# Side-chain requirements for a minibinder against a bacterial UspA domain

The site on this bacterial UspA domain-containing protein poses a problem of mixed chemistry. Hydrophobic side chains lie among polar, acidic and basic groups on helices and adjoining loops, so a binder must cover nonpolar surface while compensating any polar group it takes out of water. All structures and outcomes here reflect a computational prediction of the interface, and none is a laboratory measurement.

Target sequence: MERILVVMKPANTNFLAGIHALNLAKRISAKVFFLLIFPYPPRQSGPHTEGQDEATLKRGVEGLIDEARSDGITVDYYTAYGNYESELVGFVQEKKVTLLVVENEPGQGNHAQRSKELLDKLHHRINCRIEVVNEKPNAQERKD

Starting minibinder, 74 residues: SLLELVKEMLAAGLAEEANRIMSRGLRVAMRIYGEIQESDDDSEDTLRDYRAAREFGDIYVQFRVLLAEAEAAQ

The binder meets the target mainly through helices 2 and 3. Each mutant is made from and compared with the baseline, the best design so far. Substitutions always refer to the binder.

## 1. M30L, Q37E, A70Q

On helix 2, M30 rests against target I19, L22 and L64, while Q37 only grazes the area around target H20. A70, on helix 3, has no consistent partner. The mutant ranks far worse and cannot be placed reliably on the target. Branched leucine may fit the hydrophobic patch less well than flexible methionine, although its effect is not isolated.

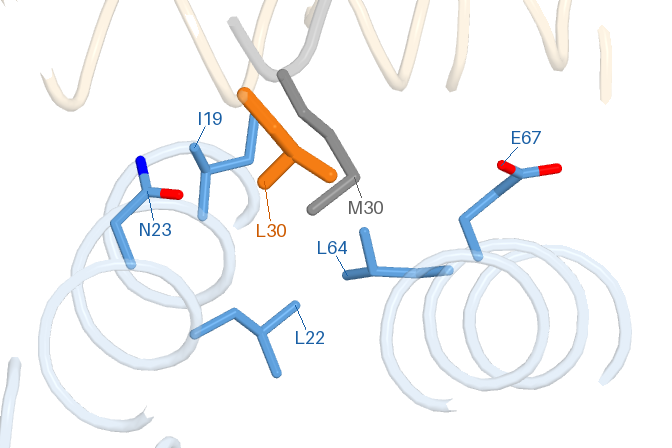
M30L, with the old side chain in gray, the new one in orange, and target I19, L22, N23, L64 and E67 in blue. In every panel, a dashed line is a polar contact in that particular model; the description keeps to bonds found in a majority of the models.

## 2. E44I, Y50Q, V65E

On helix 3, E44 brushes target A139, Y50 lies against target E135 and K136 and hydrogen-bonds to the K136 backbone, and V65 contacts target T56 and R59. These substitutions are predicted to be severely damaging. No dependable binding mode emerges, perhaps because both an aromatic and an aliphatic contact surface become polar.

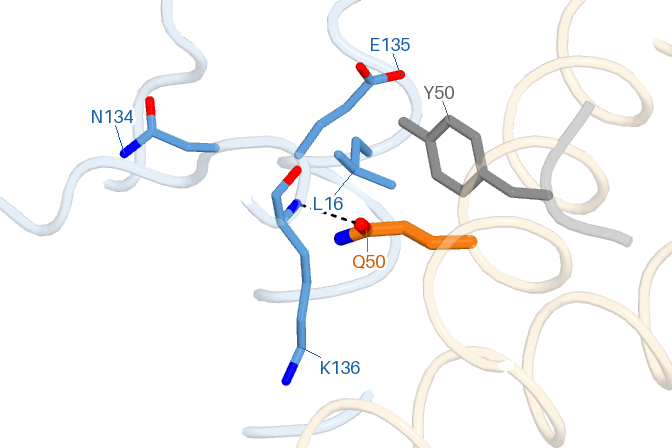
Y50Q beside target L16, N134, E135 and K136.

## 3. G34P, E38A, D42E

G34 of helix 2 lightly touches target N23, while E38 and the loop residue D42 form salt bridges with target R27 and K136, respectively. The mutant is predicted to bind more weakly, and its placement is uncertain. Proline may distort the helix, and alanine cannot supply the charge of E38.

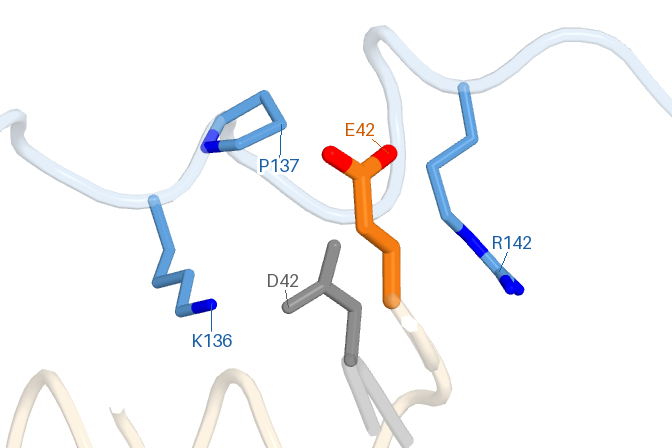
D42E near target K136, P137 and R142.

## 4. Y33F, G34L, D58S

Binder Y33 covers target L16 and I19, whereas G34 and D58 make only glancing contact with target N23 and T13. The combination is predicted to be very harmful, leaving no trustworthy complex to inspect. Crowding by leucine where glycine had no side chain is one possible cause.

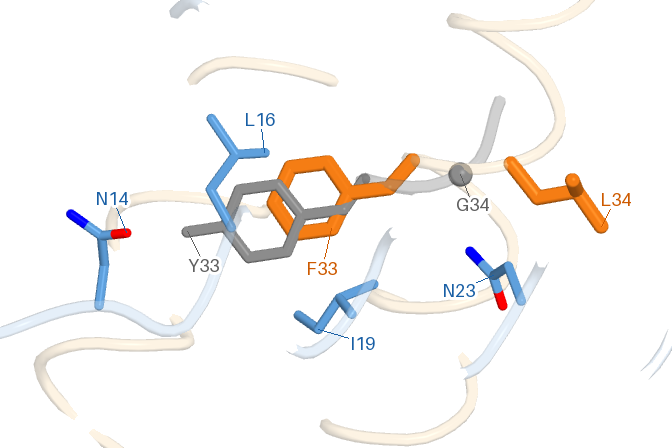
Y33F and G34L with target N14, L16, I19 and N23.

## 5. R27K, M30R, Y60F

Binder R27 forms a salt bridge with target E67, M30 occupies the hydrophobic patch, and Y60 lies over target G63. These substitutions are predicted to be tolerated, ranking about level with the start, which remains the baseline.

K27 and F60 keep the same neighbours. R30 still touches target I19 and adds a hydrogen bond to N23 and salt bridges to E67 and D71. These gains may just offset the loss of methionine's other hydrophobic contacts and the original salt bridge.

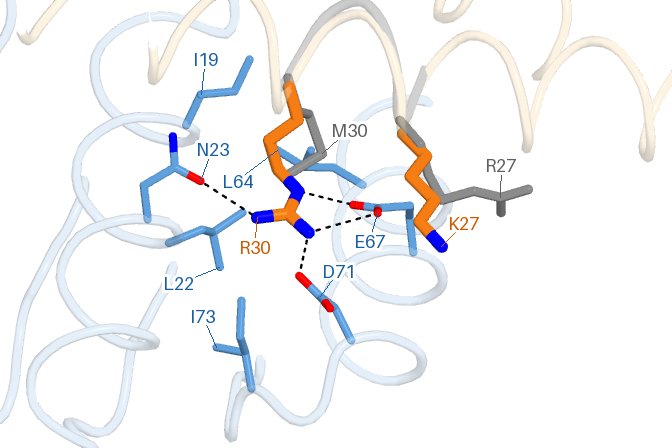
M30R and R27K among target I19, N23, E67 and D71.

## 6. Y33M, D42Q, A68Y

Y33 contacts target L16 and I19, D42 pairs with target K136, and A68 on helix 3 meets target R59. The changes are predicted to be harmless but bring no gain, and are not kept. M33 retains target I19, Y68 retains target R59, and Q42 merely skims target P137. The salt bridge from D42 therefore seems dispensable in this setting.

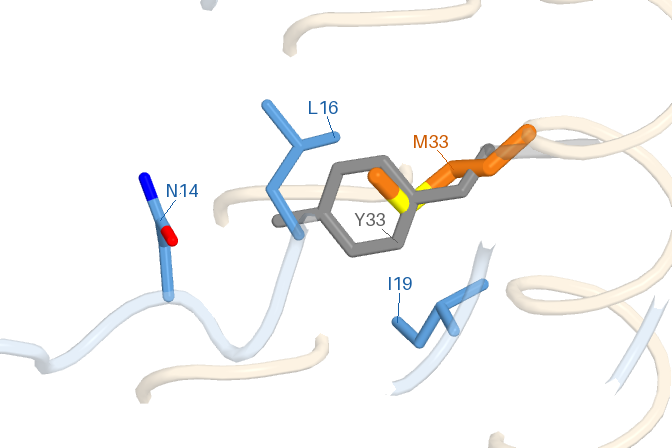
Y33M facing target N14, L16 and I19.

## 7. R27K, M30R, G57L

Binder R27 pairs with target E67 and M30 covers target I19, L22 and L64, while G57 on helix 3 makes no stable contact. This mutant is predicted to bind much more tightly and becomes the baseline.

L57 now reaches target I19. R30 hydrogen-bonds to target N23 and forms salt bridges with E67 and D71, and K27 also pairs with target D71. Mutant 5 shares R27K and M30R without benefit, which points to G57L, although that mutant also carries Y60F. Leucine probably fills space beside target I19 and may also stabilize the helix.

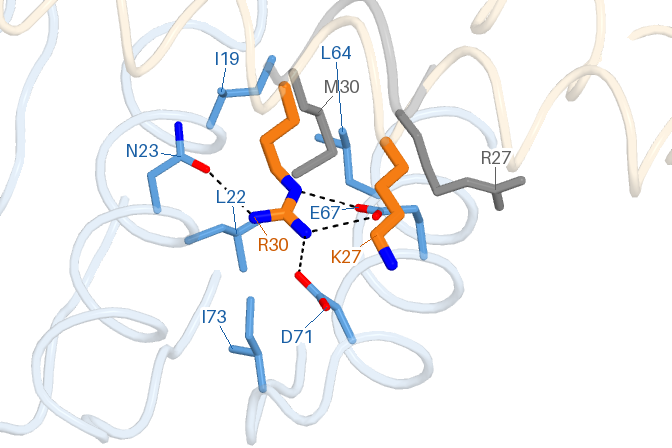
M30R and R27K with target I19, L22, N23, L64, E67 and D71.

## 8. L26V, R54E, R64M

L26 on helix 2 sits against target L64 and E67. On helix 3, R54 touches target L16 and pairs with E135, while R64 lies along target R59 and G63 and pairs with D66. The mutant ranks far worse than the new baseline.

V26 keeps its partners, but E54 puts negative charge beside target E135, and M64 contacts target R59 and G60 without a salt bridge. Binder Y60 also leaves target G63. Poorer charge complementarity is a likely contributor.

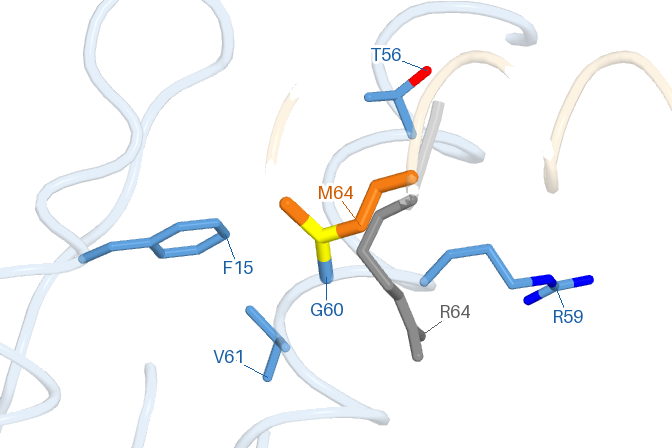
R64M near target F15, T56, R59 and G60, with the old binder superimposed on the new pose.

## 9. L26F, R54K

L26 adjoins target L64 and E67, and R54 spans target L16 and E135. Together the substitutions are predicted to be strongly damaging. F26 additionally reaches target I19, and K54 keeps the salt bridge but loses target L16. Binder R30 loses its salt bridge to target E67 and part of its contact with N23, suggesting that the larger ring displaces it.

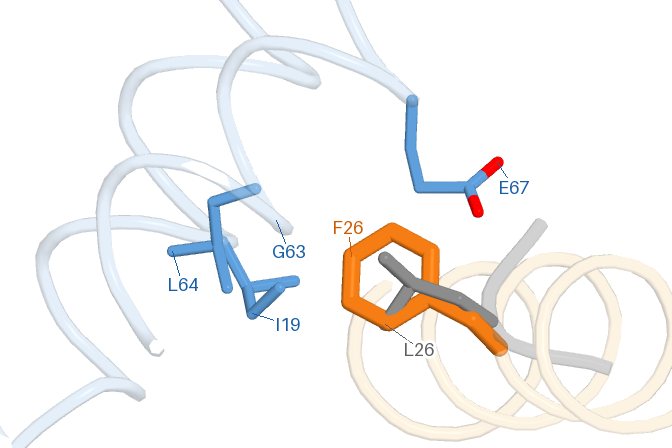
L26F beside target I19, G63, L64 and E67.

## 10. Q37E, D49N

Q37 makes only marginal contact with target H20 and V133, and D49 on helix 3 has no regular partner. The pair is predicted to be advantageous, and both substitutions join the baseline.

E37 settles against target H20 and hydrogen-bonds to it, while N49 stays out of contact. Some contacts lapse, including binder Y33 with target H20 and binder R54 with target L16. A carboxylate is a good acceptor for a histidine NH, which may explain the gain, but an indirect effect of D49N cannot be excluded.

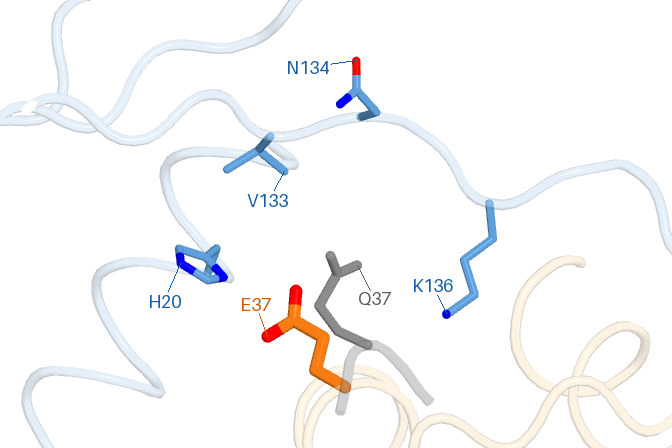
Q37E with target H20, V133, N134 and K136.

## 11. R30L, E44L, Y50F

R30 links target I19, N23, E67 and D71, E44 has no persistent contact, and Y50 hydrogen-bonds to the backbone of target K136. Predicted binding is much weaker. L30 touches target I19 and E67 but makes no polar bonds. F50 stays against target K136 without the hydrogen bond, and binder D42 loses its salt bridge. Nonpolar contact apparently cannot replace these interactions.

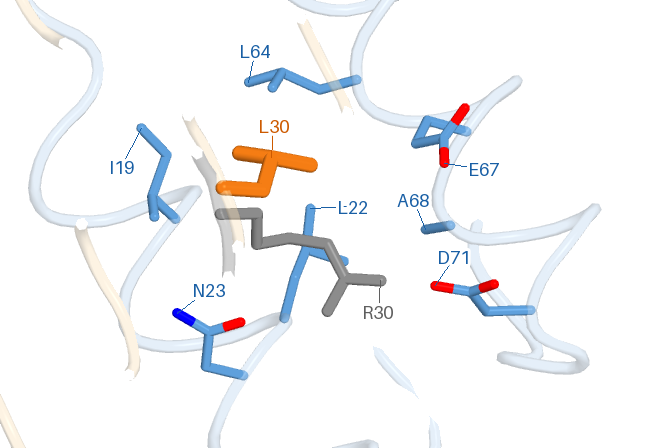
R30L among target I19, N23, E67 and D71.

## 12. D42W, V65Y

D42 pairs with target K136, and V65 fits against target T56 and R59. The mutant ranks worse. W42 leans on target K136 without complementing its charge, while Y65 trades target R59 for Q52 and A55. Because mutant 6 tolerates losing the same salt bridge, poorly accommodated bulk may matter more.

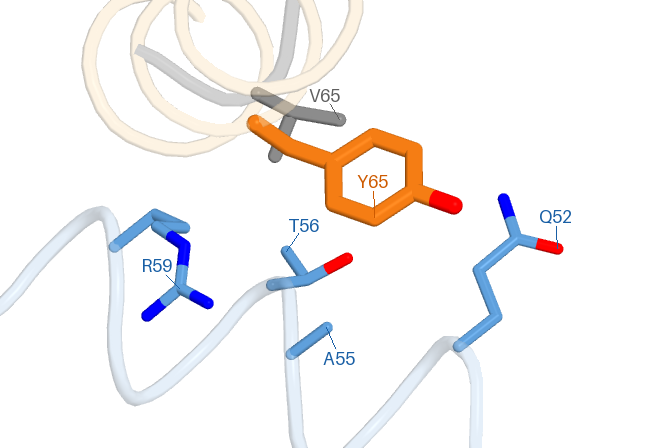
V65Y alongside target Q52, A55, T56 and R59.

## 13. E38M, E44Q, V61M

E38 forms a salt bridge with target R27, E44 lacks a steady partner, and V61 on helix 3 contacts target F15 and G60. This set is predicted to be harmful. Both methionines keep these neighbours and Q44 remains unengaged, but the salt bridge is gone. Binder R64 also loses its pairing with target D66, and V65 leaves target R59, possibly because the longer M61 shifts helix 3.

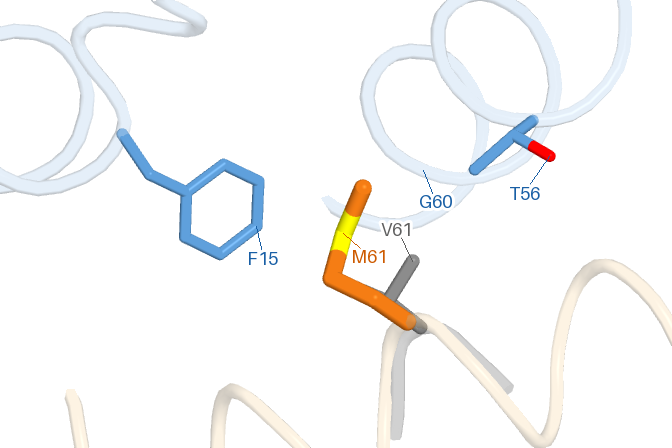
V61M near target F15, T56 and G60.

## 14. K27L, I36R, E38R

Along helix 2, K27 touches target E67, I36 touches target K136, and E38 pairs with target R27. The mutant is predicted to bind more weakly. L27 keeps its contact, but R38 confronts the like charge of target R27, and R36 only grazes target P137. Binder D42 and Y50 both release target K136. Added positive charge probably suits this basic region poorly.

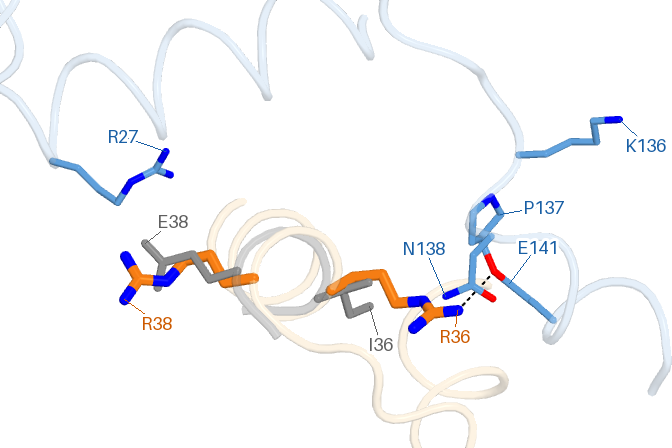
I36R and E38R with target R27, K136, P137 and N138.

## 15. L26N, R51M

L26 lies against target L64 and E67, whereas R51 on helix 3 scarcely reaches target N138. The pair is predicted to be highly damaging, and no reliable docking results. Given the marginal role of R51, the likelier cause is a polar amide replacing leucine next to target L64.

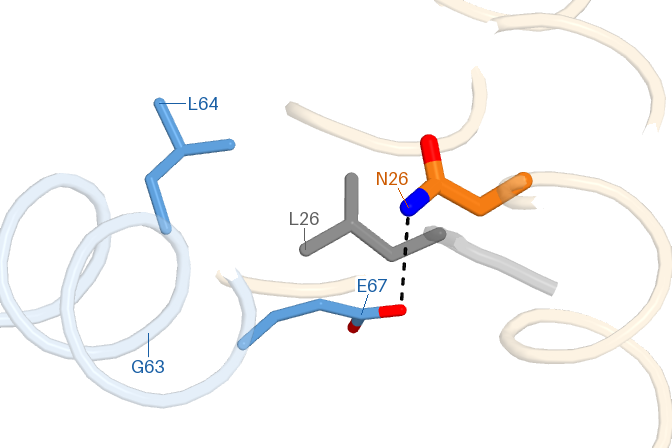
L26N facing target G63, L64 and E67.

## 16. R30T, D42E, Y50D

R30 bonds with target N23, E67 and D71, while D42 and Y50 hold target K136. This mutant ranks far worse. T30 retains target I19 and a backbone hydrogen bond with N23, but seems too short to reach the acids. E42 disengages, and D50 touches target K136 without the hydrogen bond. New salt bridges from binder K27 to target E67 and D71 evidently do not compensate.

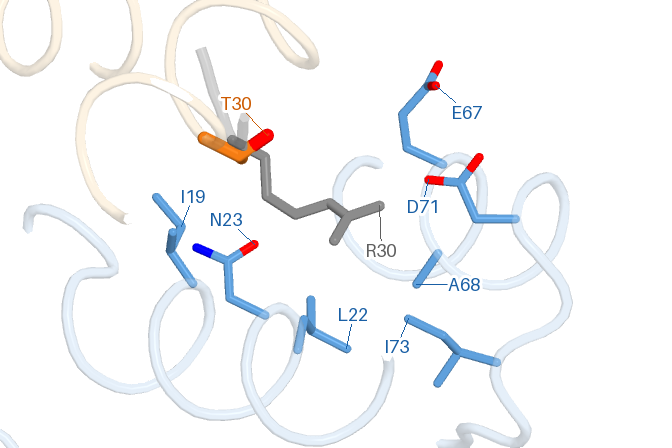
R30T beside target I19, N23, E67 and D71.

## 17. K27Q, R30K

K27 rests on target E67, next to the bonds that R30 makes with target N23, E67 and D71. The substitutions are predicted to be very harmful. Q27 hydrogen-bonds to target E67. K30 keeps target I19 and D71 but loses the E67 salt bridge and the side-chain hydrogen bond to N23. Lysine's amine probably cannot span partners as arginine's broad guanidinium does, though the charge removed by K27Q may also count.

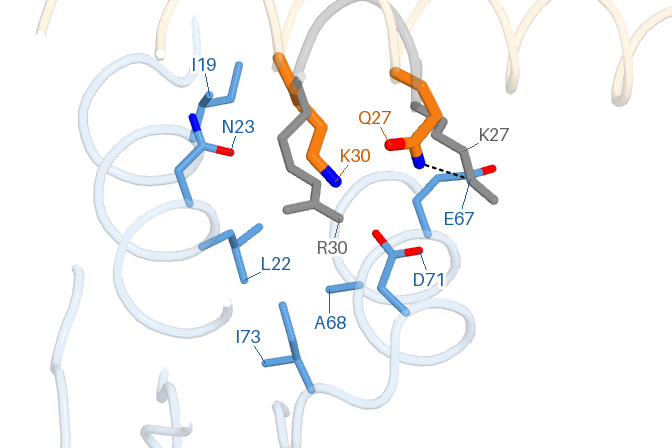
R30K and K27Q with target I19, N23, E67 and D71.

## 18. I36L, L47V, Y60H

I36 and the helix 3 residue L47 both touch target K136, and Y60 covers target G63. The mutant ranks worse. H60 keeps its contact and L36 makes a backbone hydrogen bond with target K136, but V47 no longer reaches that lysine, and binder D42 and Y50 lose their polar bonds to it. Reshaping the aliphatic side chains may loosen the enclosure around it.

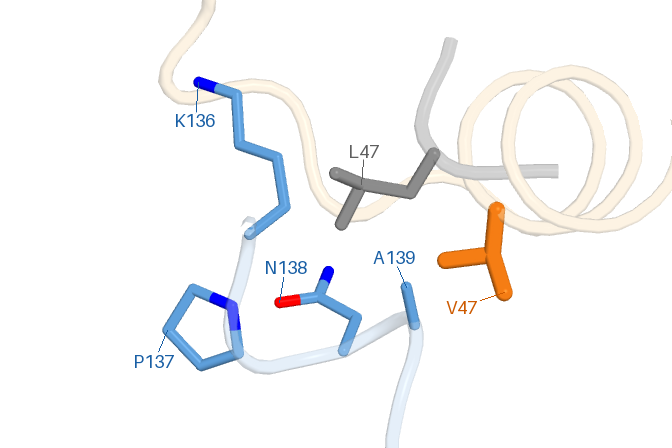
L47V near target K136, P137, N138 and A139.

## The best design and what the target favors

Mutant 10 is the best design and ranks far better than the start. It carries R27K, M30R, Q37E, D49N and G57L, and its interface is predicted with confidence.

Final sequence: SLLELVKEMLAAGLAEEANRIMSRGLKVARRIYGEIEESDDDSEDTLRNYRAAREFLDIYVQFRVLLAEAEAAQ

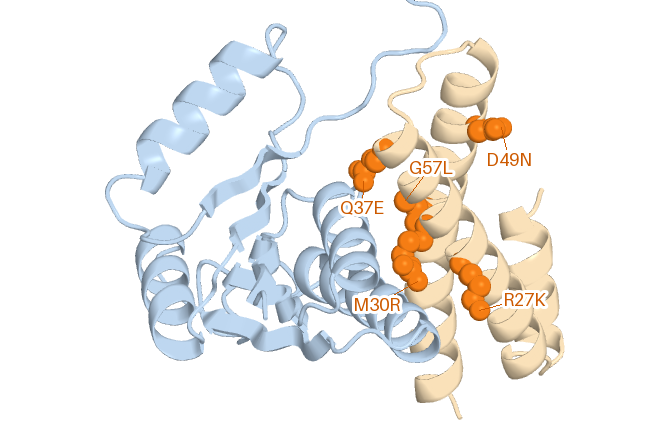
The final complex, with the target in pale blue, the binder in pale orange, and side chains that differ from the start as orange spheres.

Because every mutant combines substitutions, preferences at single positions are inferences. At the centre, the predictions favor hydrophobic cover of moderate size: leucine at binder position 57 against target I19, and leucine at 26 against target L64. Binder Y33 extends this cover, with methionine apparently acceptable there. With L57 present, position 30 does best with arginine, which touches target I19 while bonding to N23, E67 and D71.

Around this centre, the predictions favor complementary polar groups: binder E37 and E38 opposite target H20 and R27, and binder R54 and R64 opposite target E135 and D66. Binder I36, L47 and Y50, assisted by D42, enclose target K136, and compact valines at binder positions 61 and 65 suit the surface around target F15, T56 and G60.

The predictions argue against like charges facing target R27, K136 or E135. On the binder, they also disfavor smaller, aromatic or polar replacements for L26, leucine, threonine or lysine at 30, proline or leucine at 34, loss of tyrosine at 50, and added bulk at 61 or 65.